User: The target is nicotinamidase, with this sequence: MIEFEPGQLQEGDALVIVDVQKDFLPGGSLAVSEGDAVVPVLNRYIGEFHQRGLPVYATRDWHPPDHCSFREQGGIWPPHCIAGTEGAEYAPGLRLPATAVTISKATTPEKDAYSGFDDTDLAARLHAVGVKRVFVGGLATDYCVLNTVRDALNEGFGVMLLRDAVRAVDVQPGDGDRAEREMESLGARPVKLGAR

The starting minibinder is: MTEEEVLRRIEKSVKEHREIFEGENATQRMIFEAGINHVEVFLKADREERKRIIAFLKYRLKKAYSEDMKEFLRKLIENLEILLAQ

A model of the two together, with the target as the first chain:
Amino acid sequence: MIEFEPGQLQEGDALVIVDVQKDFLPGGSLAVSEGDAVVPVLNRYIGEFHQRGLPVYATRDWHPPDHCSFREQGGIWPPHCIAGTEGAEYAPGLRLPATAVTISKATTPEKDAYSGFDDTDLAARLHAVGVKRVFVGGLATDYCVLNTVRDALNEGFGVMLLRDAVRAVDVQPGDGDRAEREMESLGARPVKLGAR
Amino acid sequence: MTEEEVLRRIEKSVKEHREIFEGENATQRMIFEAGINHVEVFLKADREERKRIIAFLKYRLKKAYSEDMKEFLRKLIENLEILLAQ
Repeated sequence: MIEFEPGQLQEGDALVIVDVQKDFLPGGSLAVSEGDAVVPVLNRYIGEFHQRGLPVYATRDWHPPDHCSFREQGGIWPPHCIAGTEGAEYAPGLRLPATAVTISKATTPEKDAYSGFDDTDLAARLHAVGVKRVFVGGLATDYCVLNTVRDALNEGFGVMLLRDAVRAVDVQPGDGDRAEREMESLGARPVKLGAR
Repeated sequence: MTEEEVLRRIEKSVKEHREIFEGENATQRMIFEAGINHVEVFLKADREERKRIIAFLKYRLKKAYSEDMKEFLRKLIENLEILLAQ
């Protein structure tokens, strides 16, 4: 794992924040253990990208009330991140700049999207501004982060996995660790932000 | 083919794939388990809900990246389409 120095940020770098929403935080309908711990770390990354004029993207689950991932529709999850509800809002204290681009995913009942690229304009937006390398963090390591990283690599982007800014659901112990190893094997580079 | 015969084919496929997906990442295990839950919902669903379930499974098949998951979803869809046609 590489300790990343902010001076190494360059033109073509972008920050992609995955699903840091109230329903995925402690107390939410689909809480990720210690999921709120990503927020202060992501704010440090946001600050470094924003001050350098580098773009910030934030994905969100934005589901209809009858989304196919919900238990009553055959999925395995409780209802969560329903469009327009408090649970779908970004985490309190996440300091997204006004210029951050919101990417809403899984917005129709029959389409599931763990990846921020799935049926969204994220890839087109990243290519349009010349992004070559994406820095990915957020929730959850073993679901949306993993699948967003996989798709980013398939789109031809370099991927830096923000290991200090991810948390896993861990339905089975070690799910997060396996997902991180899988992302690295696919070509993502695990990094953490240096002290300070 | 009777509903009971179709359900036996689904049950056989589930049994054949369970051990495979227990060793997979969390997303793959979730997709497998959700497929089983979809059958239960499908059996109680009206025709339009059945069509939506099949469309959702086809969407997942389109996005699948492993041959084992493609095989599981393909067989599941085939069996549910037989039930829809009845």

Expert: Every structure and every change in binding described here is a computed prediction, not a measurement.

User: Does the binder edit R52->L gain or lose affinity compared with the starting design?

Expert: It loses a great deal of predicted affinity. R52, in helix 3, only grazes the target's E110, yet with leucine the binder has no reliable placement. Losing a positive charge near an acidic surface may matter, but so slight a contact does not explain the drop. The starting design stays the parent, the best so far, on which the next edit is made.

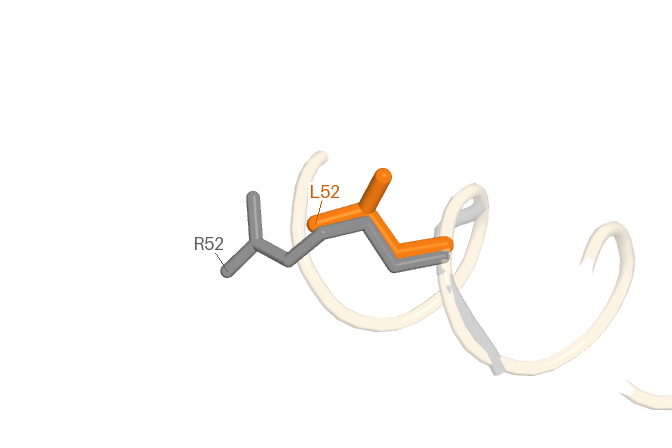
R52->L, with the old binder laid onto the new pose, the old side chain gray and the new one orange; target residues, otherwise blue, are too distant to draw. Only one of the repeated predictions is pictured each time, with dashes for its possible hydrogen bonds; the text counts only contacts that most of the models share.

User: Is R29->Y an upgrade?

Expert: No, it is predicted to be a large downgrade. R29, in helix 2, rests against the target's Q172 and forms a salt bridge with its D175, despite the like charge of the target's R178 nearby. Tyrosine cannot make that bridge, which may be part of why no dependable complex emerges.

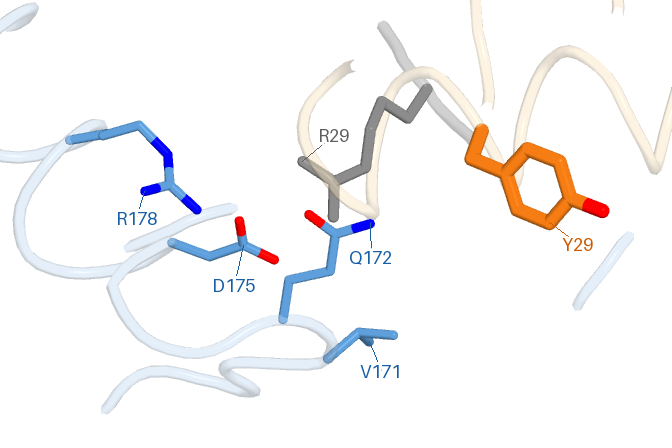
R29->Y beside the target's V171, Q172, D175 and R178.

User: How does Y59->E compare with the parent in affinity?

Expert: It falls far short in the prediction. Y59, in helix 3, lies against the target's K111, D118 and D119 and hydrogen-bonds to both aspartates. Glutamate removes the ring and would bring a negative charge to that acidic pair. Repulsion is plausible, though the variant's pose is too uncertain to show it.

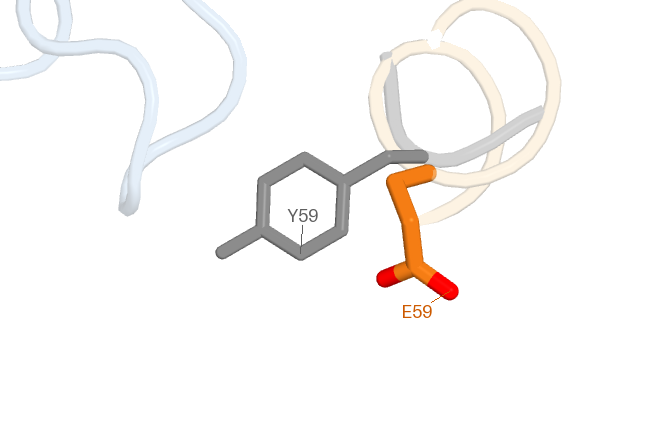
Y59->E, with the old binder laid onto the new pose and no target residue near enough to draw.

User: Tell me whether E22->D loses or gains affinity.

Expert: It loses heavily in computed affinity. E22, in helix 1, only brushes the target's Q172. Aspartate keeps the charge and is just one carbon shorter, yet the binder's position becomes uncertain. The contacts do not account for this.

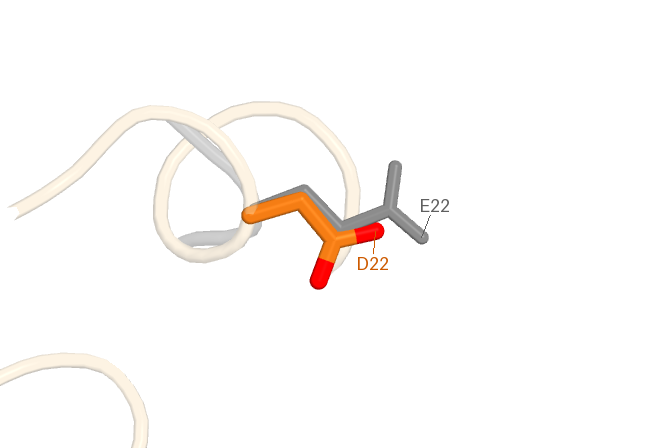
E22->D, with no target residue near enough to draw.

User: Does F56->D weaken or strengthen binding?

Expert: It sharply weakens predicted binding. F56, in helix 3, sits against the target's C68, E110 and D112. The variant has no trustworthy pose, but a reasonable inference is that another carboxylate is unwelcome beside those acidic residues.

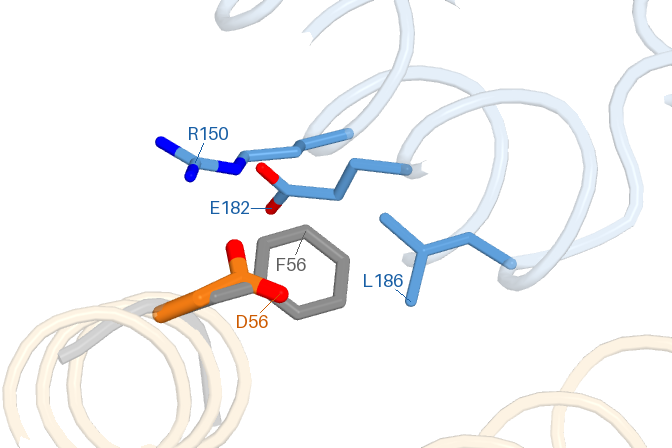
F56->D, with the old binder laid onto the new pose and the target's R150, E182 and L186 drawn.

User: K63->Q: good idea or bad idea for binding?

Expert: Neither, really. Predicted binding holds steady, and the parent stays. K63, in helix 3, leans on the target's D118 and forms a salt bridge with it. Glutamine substitutes a hydrogen bond to the same residue, while the binder's T27 gains contact with the target's Y114. A neutral donor seems sufficient here.

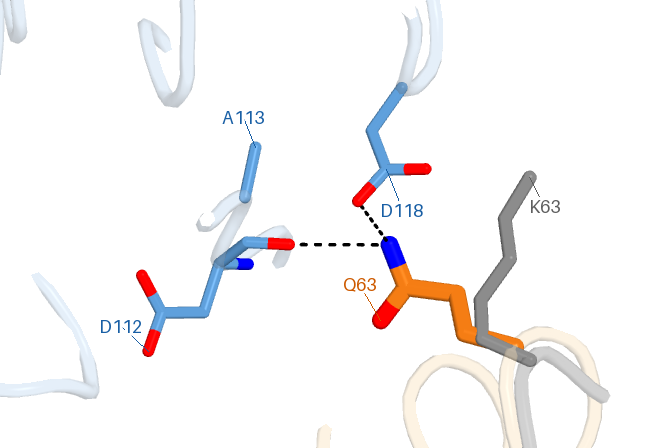
K63->Q beside the target's D112, A113 and D118.

User: Does K63->L gain or lose affinity compared with the parent?

Expert: It is predicted to lose a great deal, and no clear bound arrangement remains. Leucine can offer the target's D118 neither lysine's salt bridge nor glutamine's hydrogen bond. Together with the previous step, this suggests that the aspartate needs a polar partner at binder position 63.

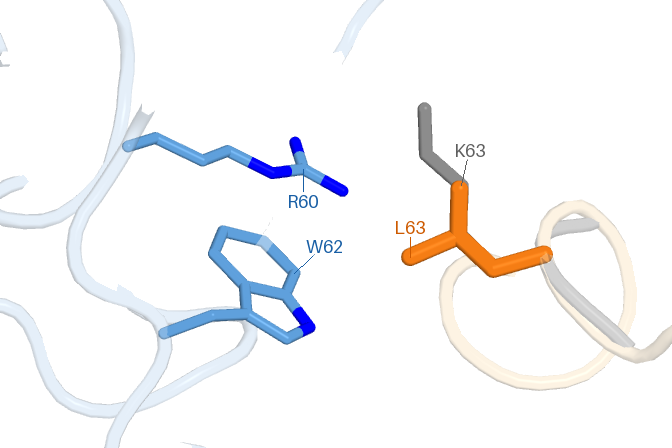
K63->L, with the old binder laid onto the new pose and the target's R60 and W62 drawn.

User: Is R29->K an upgrade?

Expert: No, a large predicted downgrade, with no settled pose. Lysine keeps the positive charge but is shorter and lacks arginine's flat guanidinium group. Since tyrosine also fares badly, the contacts with the target's D175 and Q172 probably depend on arginine's reach and hydrogen-bonding geometry.

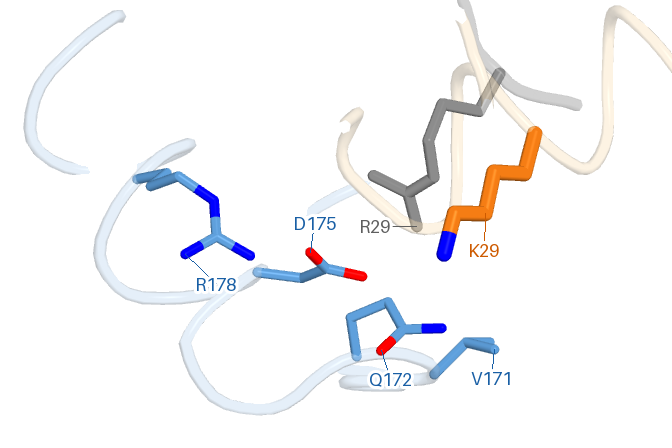
R29->K beside the target's V171, Q172, D175 and R178.

User: How does M30->F compare with the parent?

Expert: It falls short in predicted affinity. M30, in helix 2, nestles against the target's I76, Y114 and Y143. Phenylalanine keeps those contacts and adds the target's W77, so touching more residues is no guarantee of improvement. The rigid ring may be too bulky for this spot.

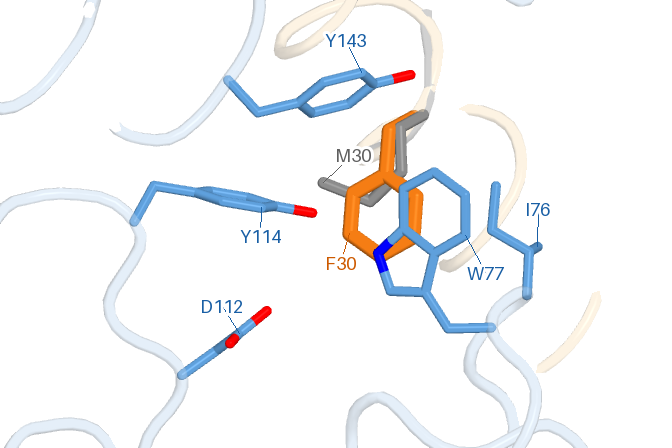
M30->F among the target's I76, W77, D112, Y114 and Y143.

User: Tell me whether E49->K loses or gains affinity.

Expert: It gains a great deal of predicted affinity and becomes the new parent. E49, in helix 3, has no lasting contact with the target, whereas lysine hydrogen-bonds to the backbone of the target's E72. Elsewhere, the binder's R52 gains a salt bridge with the target's D66, and the binder's Y59 loses its hydrogen bond to the target's D119. Reversing the charge probably makes this part of the helix a better match for an acidic surface.

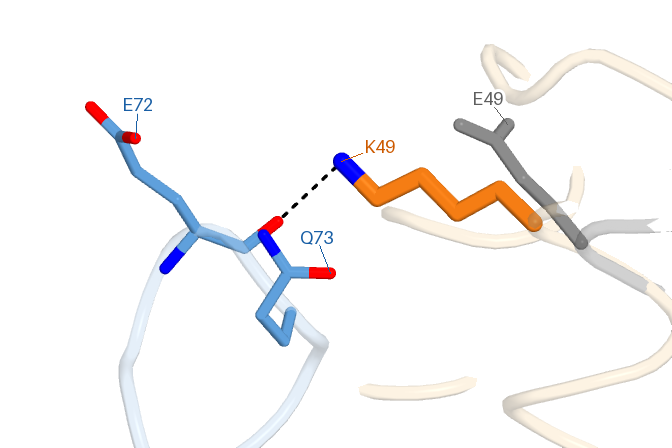
E49->K beside the target's E72 and Q73.

User: Does V41->R weaken or strengthen binding?

Expert: Neither; modelled binding is steady, so valine stays. V41, in helix 2, touches the target's Q73 and G74. Arginine keeps both contacts and hydrogen-bonds to the target backbone at E72 and Q73, while the binder's R60 gains a bond to it at D112. However, the binder's H38 and K49 lose their bonds to that backbone at G74 and E72, and its M30 loses a contact with the target's W77 present in this parent. The gains and losses may cancel.

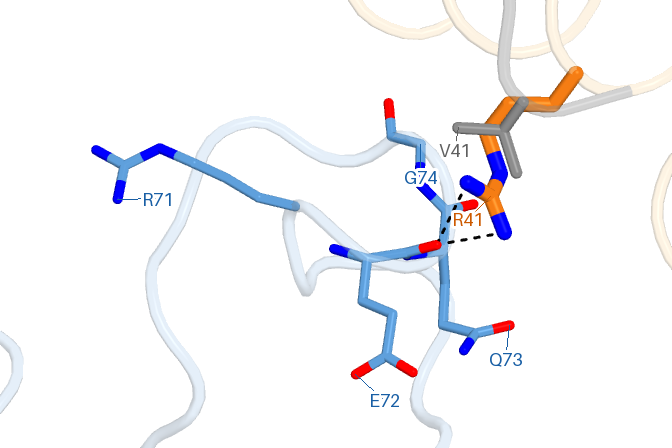
V41->R beside the target's R71, E72, Q73 and G74.

User: M30->A: good idea or bad idea?

Expert: Good idea: predicted affinity rises, and the edit joins E49->K in the parent. Methionine presses against the target's I76, W77, Y114 and Y143, which alanine hardly reaches, and the binder's T27 now meets the target's Y114. With phenylalanine worse and alanine better, the likely lesson is that a small side chain lets helix 2 settle more comfortably against these bulky residues.

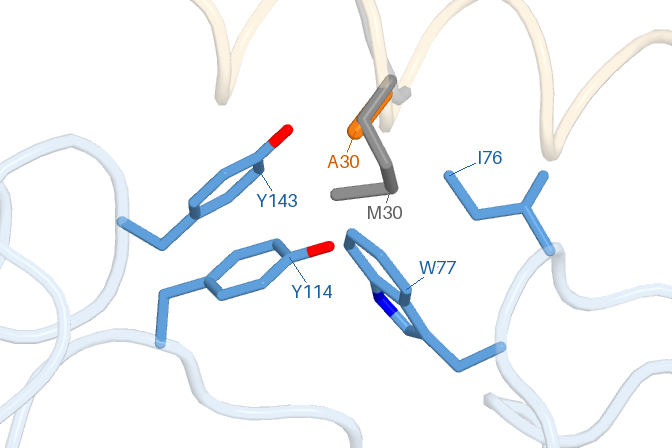
M30->A among the target's I76, W77, Y114 and Y143.

User: Does K49->Y gain or lose affinity compared with this parent?

Expert: Neither; predicted affinity is conserved, and lysine stays. Tyrosine gives up the hydrogen bond to the backbone of the target's E72 and only skims its Q73. That suggests the earlier gain at this position owes more to removing glutamate than to any bond lysine makes.

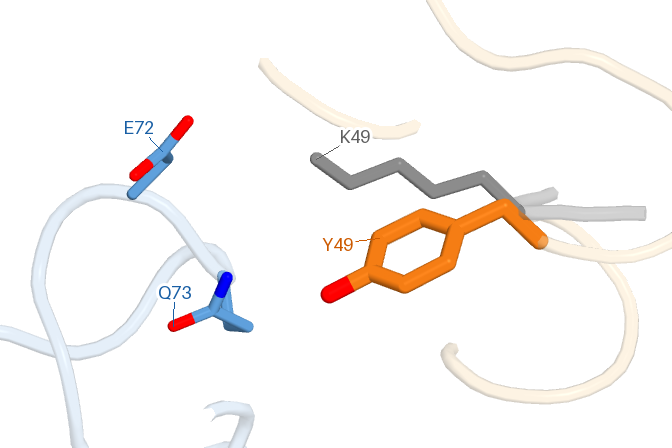
K49->Y beside the target's E72 and Q73.

User: Is E33->I an upgrade?

Expert: No, more of a sidegrade in the prediction, and it is not kept. E33, in helix 2, scarcely meets the target's I76, while isoleucine makes real contact with it. Pairing hydrophobic side chains is chemically sensible, but here it appears to add little.

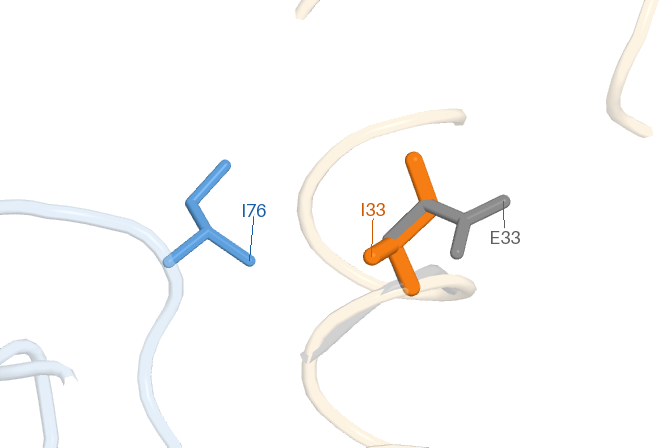
E33->I beside the target's I76.

User: How does R52->V compare with the parent?

Expert: It matches the parent closely in computed affinity, so arginine stays. Valine loses the salt bridge with the target's D66 and only brushes its C68, P109 and E110. The binder's Y59 gains contact with the target's D112 but loses its hydrogen bond to D118, and the binder's H38 loses one to the target backbone at Q73. The bridge thus looks dispensable. Leucine's much poorer result comes in a parent lacking E49->K + M30->A, so either the background or side-chain shape could explain the difference.

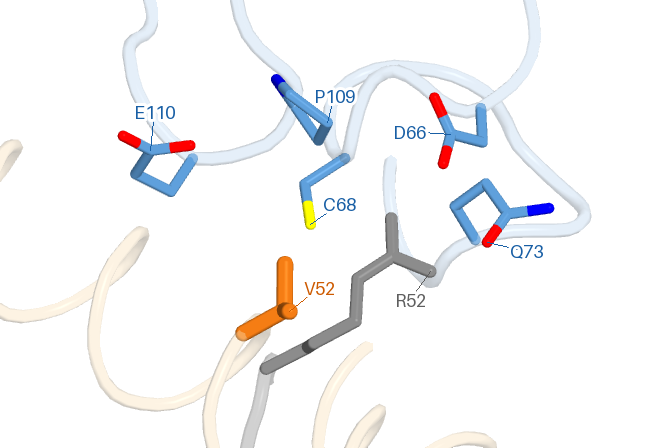
R52->V among the target's D66, C68, Q73, P109 and E110.

User: Tell me whether R60->P loses or gains affinity.

Expert: Neither gain nor loss is predicted, and the parent is unchanged. The binder's R60, in helix 3, contacts the target's D112 and forms a salt bridge with it, while proline makes no stable contact. The binder's N37 gains hydrogen bonds to the target backbone at R71 and G74, as its H38 loses those at C68 and Q73. Contact with the target's Q73 also passes from the binder's V41 to its F56. This rearrangement may compensate, although proline usually strains a helix.

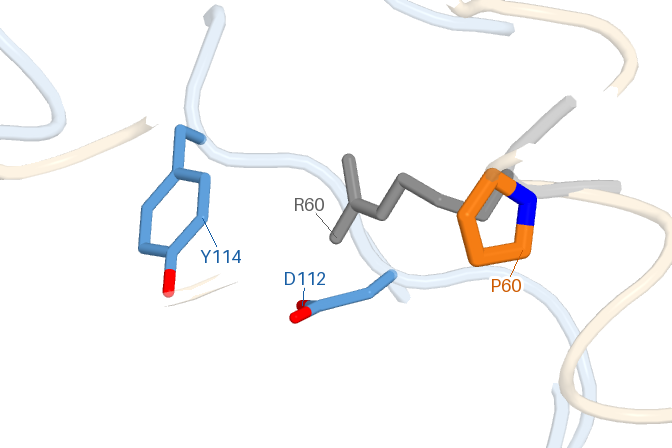
R60->P beside the target's D112 and Y114.

User: Does I31->Y weaken or strengthen binding?

Expert: Neither; expected binding is steady, and isoleucine stays. I31, in helix 2, only just reaches the target's Y114, whereas tyrosine lies against it. The binder's R52 gains contact with the target's P109, and its R60 a salt bridge with the target's D118, while its A26 loses contact with the target's D142. The extra contacts bring no evident net benefit.

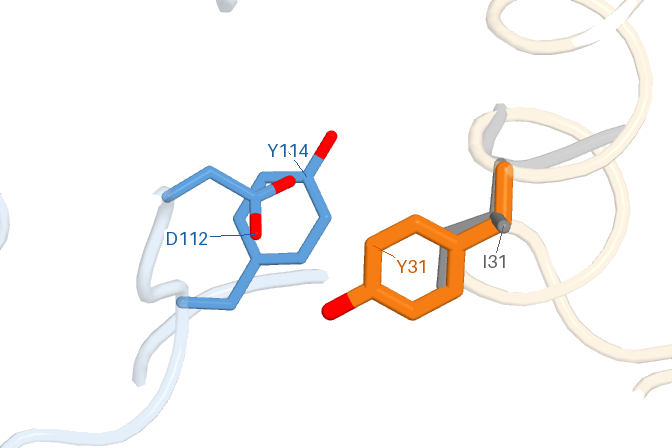
I31->Y beside the target's D112 and Y114.

User: F56->S: good idea or bad idea?

Expert: Good idea: predicted affinity rises, and the edit is carried forward. Serine touches the target's C68 and E110, just as phenylalanine does in the parent. The binder's N37 gains hydrogen bonds to the target backbone at R71 and G74, and its V41 gains contact with the target's E72, while its H38 loses bonds to the target backbone at C68 and Q73. Removing the ring may let helix 2 sit better along that target loop, and serine does so without aspartate's negative charge, though the two edits come in different parents.

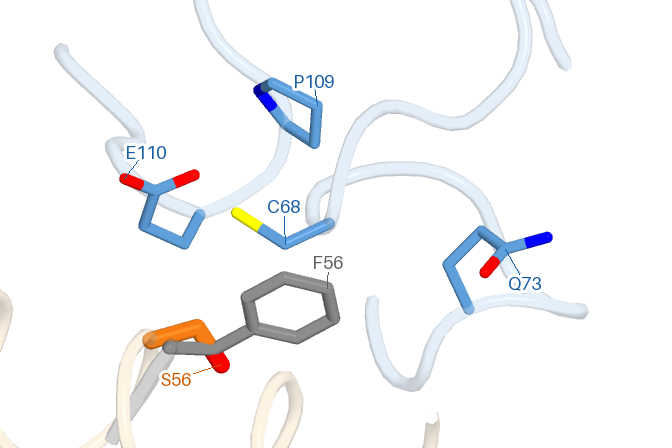
F56->S among the target's C68, Q73, P109 and E110.

User: Which design is best overall?

Expert: The one carrying E49->K + M30->A + F56->S, which has a confidently modelled interface and is predicted to bind far better than the start. Its sequence is: MTEEEVLRRIEKSVKEHREIFEGENATQRAIFEAGINHVEVFLKADREKRKRIIASLKYRLKKAYSEDMKEFLRKLIENLEILLAQ

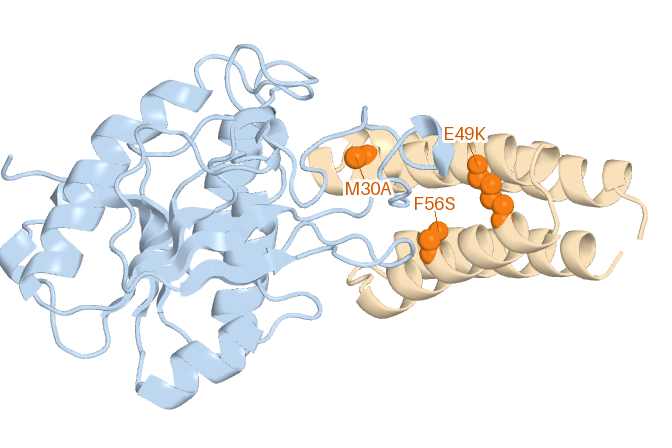
The whole final complex, with the target pale blue, the binder pale orange and the side chains that differ from the start as orange spheres.

User: What does this target want from a binder?

Expert: The predictions favor hydrogen-bond donors and positive charges facing a largely acidic, loop-rich site. On the binder, that means arginine at 29 for the target's D175, tyrosine at 59 for its K111 and D118, and lysine or glutamine at 63 for its D118. At 49, lysine or tyrosine looks preferable to glutamate. At 22, glutamate, which ends up hydrogen-bonded to the target's Q172, is favored over aspartate.

They also favor small, neutral side chains at binder positions 30 and 56, with N37, H38 and V41 lying along the target loop around G74. The binder's N25, A26, T27 and Y65 make further contacts, but no step tests them.

The things to avoid, by these predictions, are negative charge at 49, 56 or 59, a bulky ring at 30, leucine at 63 and replacing R29. Position 52 calls for caution, since valine is tolerated in one parent and leucine is costly in another. Extra contacts from 31, 33 or 41 bring no predicted gain.